Fitting a minibinder to a Nocardioides acetyltransferase

The surface this binder covers is a stretch of beta strands, bordered by loops and helices, where hydrophobic patches lie among acidic side chains. It belongs to the [ribosomal protein bS18]-alanine N-acetyltransferase of Nocardioides. The 93-residue minibinder meets it mainly with its fourth and sixth helices and its C-terminal tail.

Target sequence: MSLRAYEASDLPALVALERDAFADDAWSADALAELVATEGRRLVVEERDGAVVGYVLTGLAGDFVDLLRIAVTPTARRGGVASRVLDAAVQAAAGDGADRMLLEVSEANTGAHAFYLRHGFAEIDRHAGYYRDGSTALVMMRELPTPERMDP

Starting binder sequence: MYREIVEEFLEGKLPQKEVKKILAGMSQEEKEEFFEVLLEVGREKPSREAAKNMVWLFAFNADFKKFLEKKYGGKGTIRFLVELQRAVVPPRR

In silico complex, binder last:
Amino acid sequence: MSLRAYEASDLPALVALERDAFADDAWSADALAELVATEGRRLVVEERDGAVVGYVLTGLAGDFVDLLRIAVTPTARRGGVASRVLDAAVQAAAGDGADRMLLEVSEANTGAHAFYLRHGFAEIDRHAGYYRDGSTALVMMRELPTPERMDP
Amino acid sequence: MYREIVEEFLEGKLPQKEVKKILAGMSQEEKEEFFEVLLEVGREKPSREAAKNMVWLFAFNADFKKFLEKKYGGKGTIRFLVELQRAVVPPRR
């Protein structure tokens, strides 16, 4: 298994992964291409045996970064893929100079909520009616690591 | 004072590099007036294109971020960004 930056040739695999992971909420090929081409966006994939099994998409926003989506192919779930791509995103964001990471997650998605809590996120706000179905988003945030000073 | 320029920016009719030039020539006071008009127009005429341009400005203009933090506080600035991203990221069904 291998963590690496997105390449344009990954787009068909990401589209397939989106459909498998999100069904009616899947992002289209055009949406994914637009999102990854936007300045400040970073997409990291995990590859296993030549296949993309998960990804993370972030967007730099000044001194913090938005975690926009983590996706894991259903057959690779509970194998640590989400944790590894998130950890890679955290390190990349800190390397970009961000000091915080933000995300939104549906309050109904208790599994994702628990996952983010385990990764150092804390709920800082709620947005009633945030999603098109009227459901509430939990806004979660974590501190990002800062580089320790290196003595010569 | 800045309404026409702001409308063109938020409608995607004024290139981002031109907005950078305009802001670079402004005093702090002029920037604050520009940002106030920006928020006013964005509220009156919401659109995905306006949200995309405001996210860009927030991400790459430290003065706009500081303006929002002064106006809304830290929590309110995060809420503003979350609302903008809601408009920019493809909608859920």
């Amino acid at each position: 298994m291998s963590l690496r930056a997105y390449e344009a040739s990954d787009l068909p695999a990401l589209v397939a992964l989106e459909r498998d992971a999100f069904a009616d909420d899947a992002w289209s090929a055009d949406a994914l291409a637009e999102l990854v081409a936007t300045e400040g966006r970073r997409l990291v994939v995990e590859e296993r045996d030549g296949a993309v099994v998960g990804y993370v998409l972030t967007g730099l926003a000044g001194d913090f970064v938005d975690l926009l989506r983590i996706a894991v192919t259903p057959t690779a779930r509970r194998g640590g893929v989400a944790s590894r791509v998130l950890d890679a995103a955290v390190q990349a964001a800190a390397g970009d100079g961000a000091d915080r990471m933000l995300l939104e997650v549906s309050e109904a998605n208790t599994g994702a909520h628990a996952f983010y809590l385990r990764h150092g996120f804390a709920e800082i706000d709620r947005h009633a009616g945030y999603y098109r179905d009227g459901s509430t988003a939990l806004v979660m945030m974590r501190e990002l690591p800062t580089p320790e000073r290196m003595d010569p | 004072m800045y309404r026409e320029i702001v409308e063109e920016f938020l409608e995607g009719k004024l290139p981002q590099k031109e907005v950078k030039k305009i802001l670079a020539g402004m005093s702090q006071e002029e920037k604050e007036e520009f940002f106030e008009v920006l928020l006013e127009v964005g509220r009156e005429k919401p659109s995905r294109e306006a949200a995309k341009n405001m996210v860009w400005l927030f991400a790459f203009n430290a003065d706009f971020k500081k303006f929002l933090e002064k106006k809304y506080g830290g929590k309110g600035t995060i809420r503003f960004l979350v609302e903008l991203q809601r408009a920019v990221v493809p909608p859920r069904r």

Each candidate below carries mutations in the binder and is compared with the parent sequence, meaning the best design so far. All structures and binding outcomes are computer predictions, with nothing measured at the bench.

1. Leucine 81 to isoleucine: the prediction is weaker binding. In the parent sequence, Leu81 on the sixth helix rests against the target's Ala61 and Phe64. The candidate cannot be placed reliably, so we can only infer that isoleucine, which branches closer to the backbone, fits this patch less well.

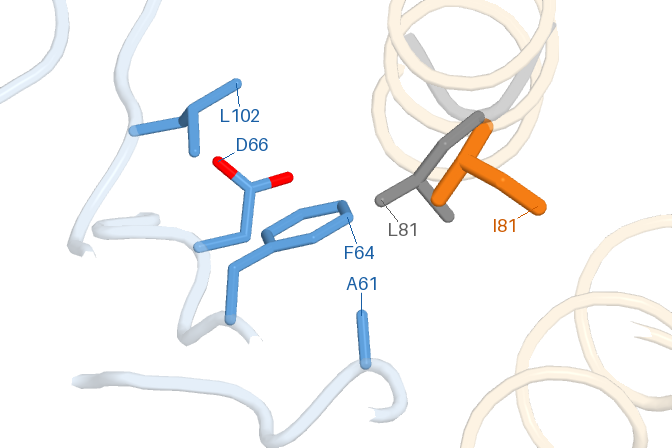
Leucine 81 to isoleucine near target Ala61, Phe64, Asp66 and Leu102, with the old side chain gray, the new one orange and target residues blue. Here and below, any dashes link polar atoms that lie close in one sampled model; the text follows the consensus of the predictions, so the two can differ.

2. The proline 91 to tryptophan candidate is predicted to engage the target more strongly than the parent sequence. In the tail, Pro91 lies against target Arg132, whereas tryptophan only grazes Arg132 and Glu104. The benefit may be indirect, since contacts shift elsewhere and binder Lys75 gains a salt bridge to target Asp125. The mutation is carried forward.

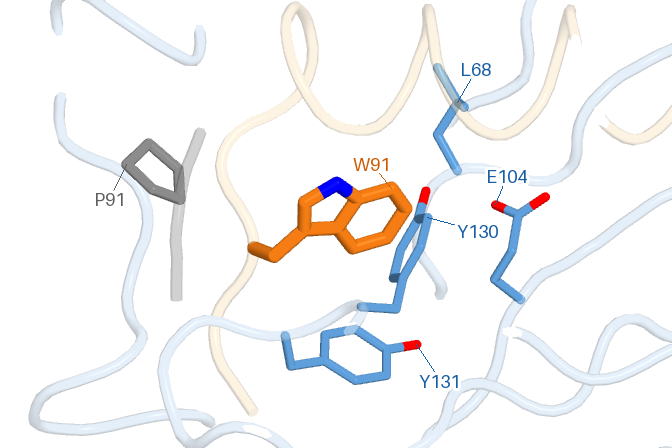
Proline 91 to tryptophan near target Glu104, Tyr130 and Tyr131, with the old binder overlaid on the new pose.

3. Introduced into this binder, valine 82 to leucine is a predicted setback. Val82, on the sixth helix, nestles against the target's Glu104, His127 and Tyr130. Leucine keeps Glu104 and reaches target Val139 but loses the two rings, and binder Arg79 slips off His127 too. The longer side chain probably disturbs a snug fit.

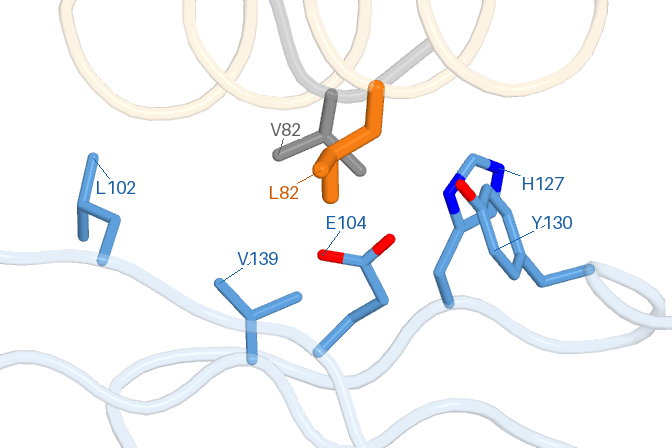
Valine 82 to leucine among target Glu104, His127, Tyr130 and Val139.

4. If isoleucine 78 to valine and leucine 81 to lysine go ahead, the parent sequence is expected to remain by far the better binder. Ile78 normally covers target Leu102 and Ile124, while Leu81 meets target Phe64. No dependable pose emerges. Trimming one hydrophobic side chain and charging its helical neighbor could both hurt, and their effects cannot be separated.

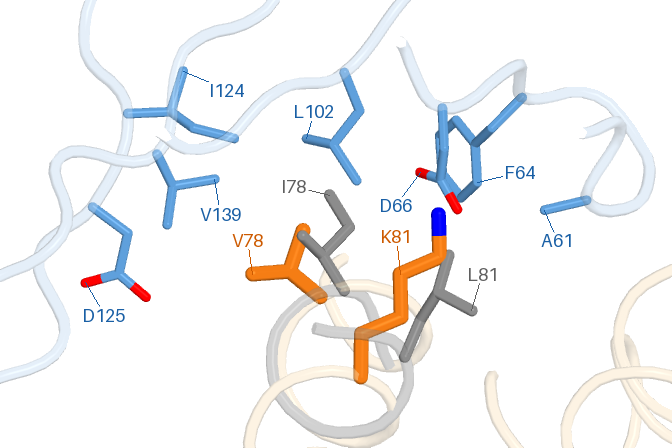
Isoleucine 78 to valine and leucine 81 to lysine, overlaid on the earlier pose near target Phe64, Leu102 and Ile124.

5. On this prediction, lysine 52 to leucine would make binding much weaker. Lys52, on the fourth helix, forms a salt bridge with target Glu34. Leucine has no charge to offer, which may be why the candidate finds no clear position on the target.

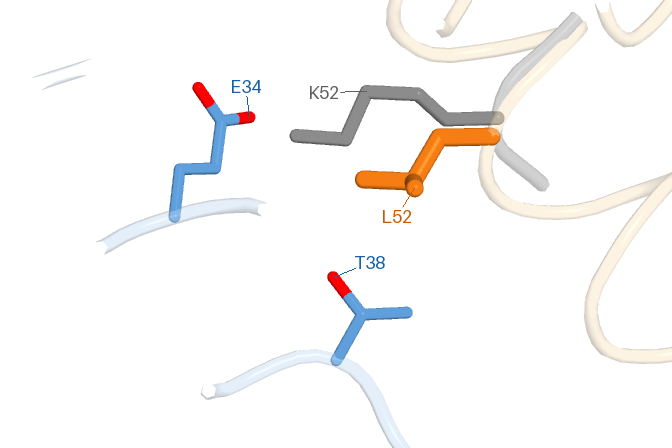
Lysine 52 to leucine beside target Glu34 and Thr38.

6. Phenylalanine 58 to leucine with arginine 92 to glutamate: the computed verdict is worse. On the fourth helix, Leu58 keeps phenylalanine's contact with target Ala61 but loses Phe64. In the tail, Arg92 leans on target Asp25, while glutamate merely brushes target Arg132. Either mutation could be responsible, and a new salt bridge from binder Lys20 to target Glu39 does not make up the difference.

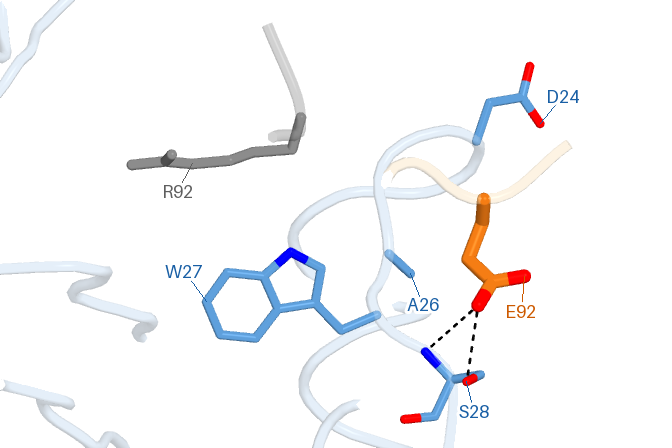
Arginine 92 to glutamate near target Asp24 and Trp27, with the old binder overlaid on the new pose.

7. The phenylalanine 60 to isoleucine candidate is modelled as engaging the target far less strongly than the parent sequence. Binder Phe60, on the fourth helix, lies against Glu39 in a target loop. The candidate's placement is uncertain, but a compact, branched side chain plausibly cannot replace a broad, flat ring.

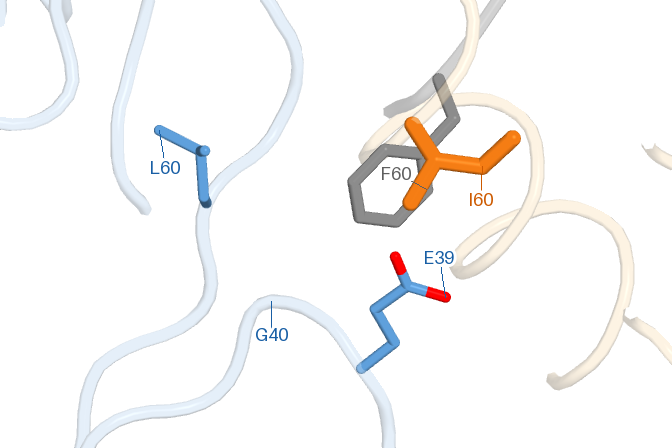
Phenylalanine 60 to isoleucine near target Glu39, Gly40 and Leu60.

8. Introduced alone, arginine 92 to glutamate is a large setback for predicted binding. With the arginine that touches target Asp25 replaced, no trustworthy pose remains. Charge repulsion is a tempting explanation, but the same mutation costs less alongside Leu58 in candidate 6, a difference the contacts do not explain.

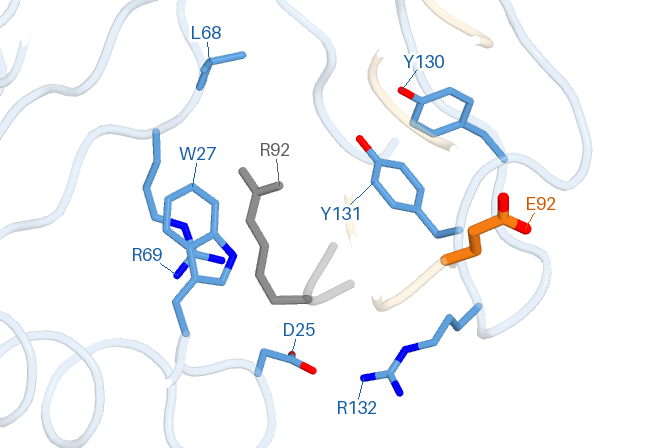
Arginine 92 to glutamate, overlaid on the earlier pose near target Asp25, Arg69 and Arg132.

9. With valine 88 to leucine, the parent sequence is expected to stay the better binder by a wide margin. Val88, at the end of the sixth helix, only skims target Arg41, and the candidate has no reliable pose. So faint a contact does not account for the loss.

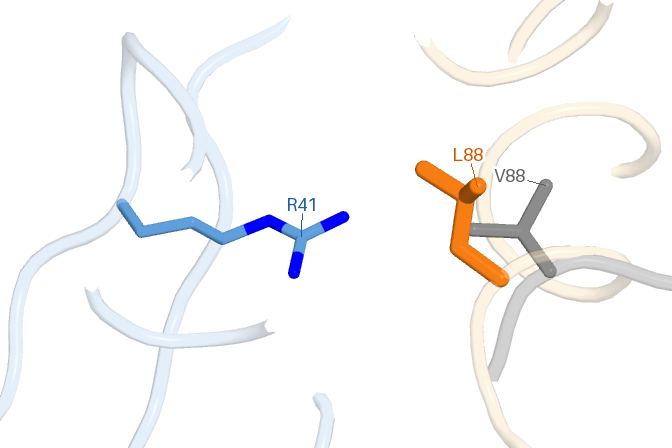
Valine 88 to leucine beside target Arg41.

10. As computed, glutamine 85 to phenylalanine with arginine 92 to glutamate would make binding far weaker. Gln85, on the sixth helix, hydrogen bonds to target Asp66, which phenylalanine's ring cannot do, and the complex is left poorly defined. However, Glu92 is already very costly alone, so this says little about Phe85.

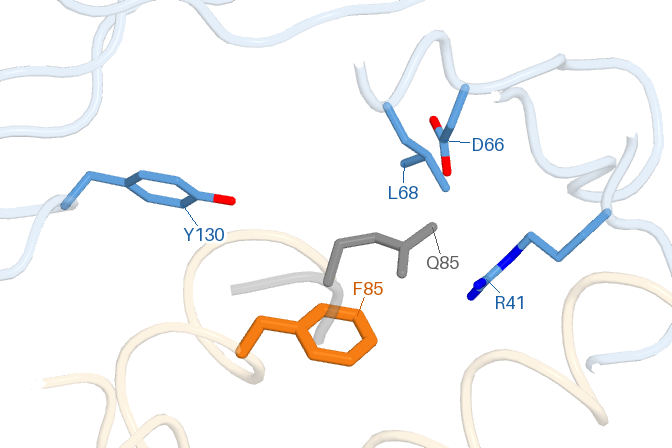
Glutamine 85 to phenylalanine, overlaid on the earlier pose near target Asp66 and Leu68.

11. Arginine 86 to methionine: the prediction is worse binding. From the sixth helix, Arg86 hydrogen bonds to the backbone of target Gly129 and Tyr130 and lies against that tyrosine. Methionine preserves the packing but loses the hydrogen bonds, and binder Lys75 loses its salt bridge to target Asp125. Polar anchoring to this loop seems to matter.

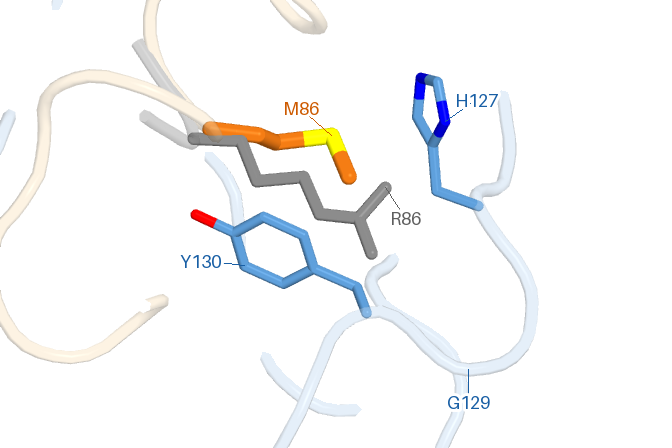
Arginine 86 to methionine near target His127, Gly129 and Tyr130.

12. The arginine 86 to tryptophan candidate is predicted to hold the target far less strongly than the parent sequence. It yields no convincing pose. A rigid, bulky ring probably cannot reproduce arginine's hydrogen bonds to the target backbone, and may fit less easily than flexible methionine.

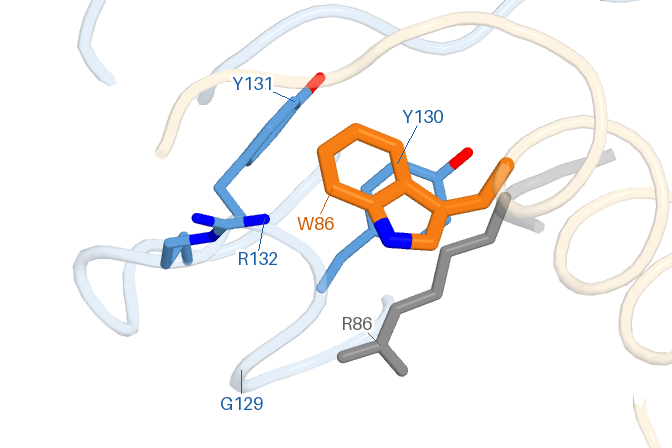
Arginine 86 to tryptophan near target Gly129, Tyr130, Tyr131 and Arg132.

13. In this binder, lysine 65 to arginine is an improvement for modelled binding. Lys65, on the fifth helix, pairs with target Asp63 and touches Phe64, but sits near the target's positive Arg100. Arginine instead settles against target Gly62, and binder Phe60 gains contact with target Leu60. Less repulsion and added packing may outweigh the lost salt bridge. Arg65 joins the parent sequence.

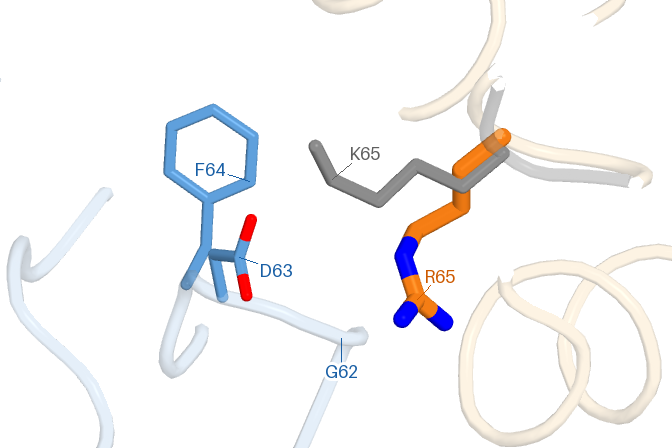
Lysine 65 to arginine near target Gly62, Asp63 and Phe64.

14. If phenylalanine 60 to threonine goes ahead, the parent sequence is predicted to be much the better binder. The ring now spans target Glu39 and Leu60, whereas small, polar threonine makes no lasting contact. Together with the isoleucine result, this suggests the site needs the ring's reach.

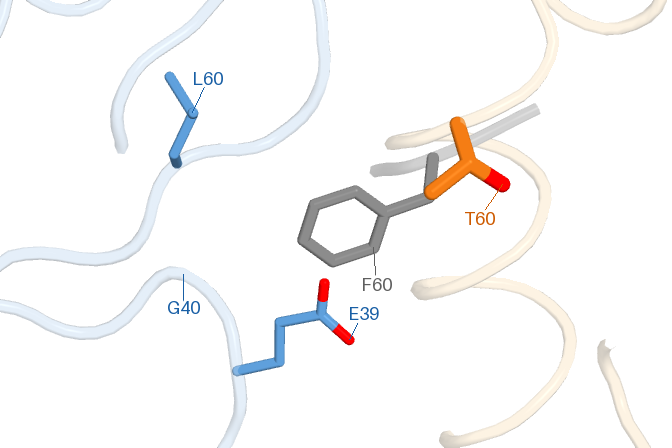
Phenylalanine 60 to threonine near target Glu39, Gly40 and Leu60.

15. On this prediction, leucine 81 to tyrosine with glutamine 85 to methionine would make binding far stronger. In the current parent sequence, Leu81 touches only target Ala61. Tyrosine spreads across the target's Ala61, Phe64, Asp66 and Leu102 and hydrogen bonds to Asp66. Met85 gives up glutamine's bond to that aspartate and rests on target Leu68. The pair appears to hand over a polar contact while covering more hydrophobic surface, though neither mutation is tested alone. Both are kept.

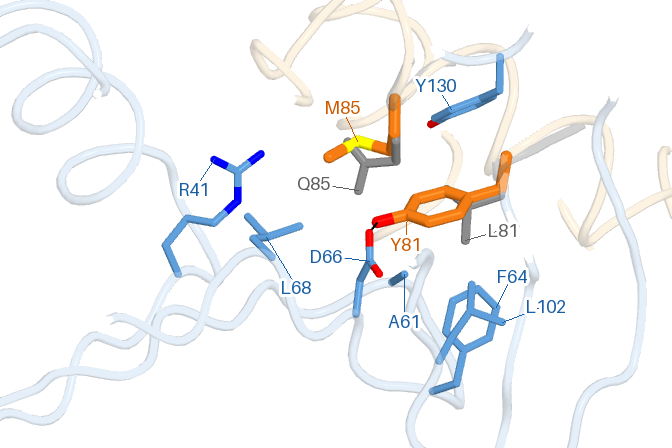
Leucine 81 to tyrosine and glutamine 85 to methionine among target Ala61, Phe64, Asp66, Leu68 and Leu102.

16. Arginine 92 to aspartate: the prediction is about the same binding. The tail trades its contact with target Asp25 for a salt bridge with target Arg132, apparently an even exchange. Negative charge is therefore tolerable here, although both side chain and parent sequence differ from the glutamate candidates. Arg92 stays.

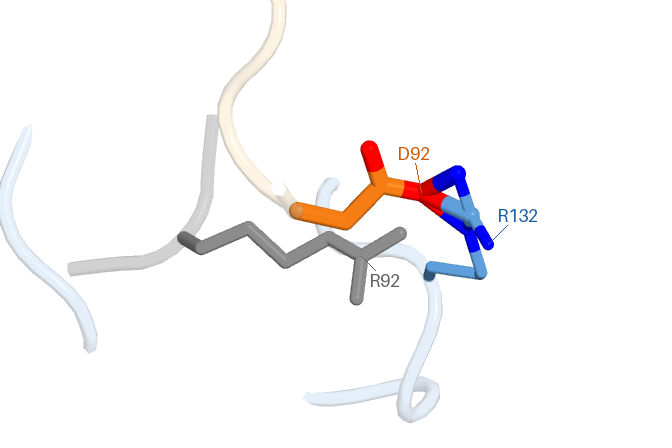
Arginine 92 to aspartate beside target Arg132, with the old binder overlaid on the new pose.

17. The candidate with alanine 59 to tyrosine and tyrosine 81 to lysine is expected to engage the target far less strongly than the parent sequence. Binder Tyr59 swaps alanine's backbone hydrogen bond with target Gly62 for packing along the target's Gly59, Leu60 and Ala61 and a hydrogen bond to Asp66. Lys81 forms salt bridges with target Asp66 and Glu104 but loses tyrosine's broad packing. Charge pairs may be a poor substitute for that coverage, though Tyr59 could share the blame.

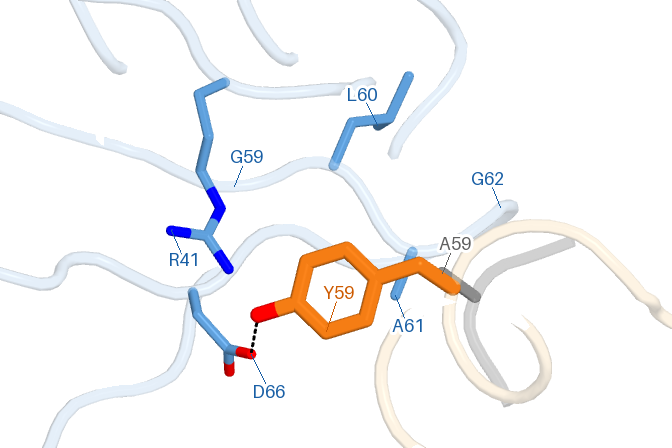
Alanine 59 to tyrosine near target Gly59, Leu60, Ala61, Gly62 and Asp66.

The best design overall is candidate 15, predicted to bind far better than the start, with a confidently modelled interface. It carries lysine 65 to arginine, leucine 81 to tyrosine, glutamine 85 to methionine and proline 91 to tryptophan.

Final binder sequence: MYREIVEEFLEGKLPQKEVKKILAGMSQEEKEEFFEVLLEVGREKPSREAAKNMVWLFAFNADFRKFLEKKYGGKGTIRFYVELMRAVVPWRR

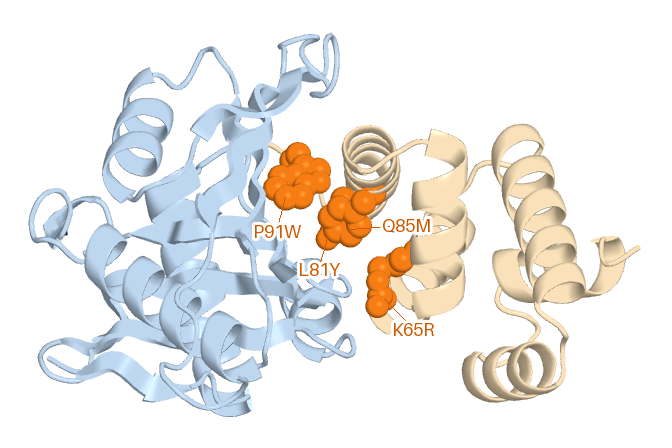
The final complex, with the target pale blue, the binder pale orange and side chains that differ from the start as orange spheres.

So what does this target want? The predictions favor a sixth helix that covers the strands with closely fitted, largely hydrophobic side chains. That means Ile78 against target Leu102 and Ile124, a compact valine at 82, and Tyr81 paired with Met85, the tyrosine supplying a hydrogen bond to target Asp66. Beside them, binder Arg86 holds the backbone of the target's Gly129 and Tyr130.

On the fourth helix, they favor a positive Lys52 opposite target Glu34 and an aromatic ring at 60, with weaker evidence for the ring at 58. Arginine is preferred over lysine at binder position 65. In the tail, tryptophan is preferred over proline at 91, where it finally rests on target Tyr130 and Tyr131.

In the binder, the predictions argue against shrinking Phe60, removing the charge from Lys52 or Arg86, and placing glutamate at 92, though aspartate is tolerated there in the final design. Lysine at 81 fares poorly in both pairings tried. Even mild-looking swaps deserve care, since isoleucine at 81 and leucine at 82 or 88 each weaken predicted binding.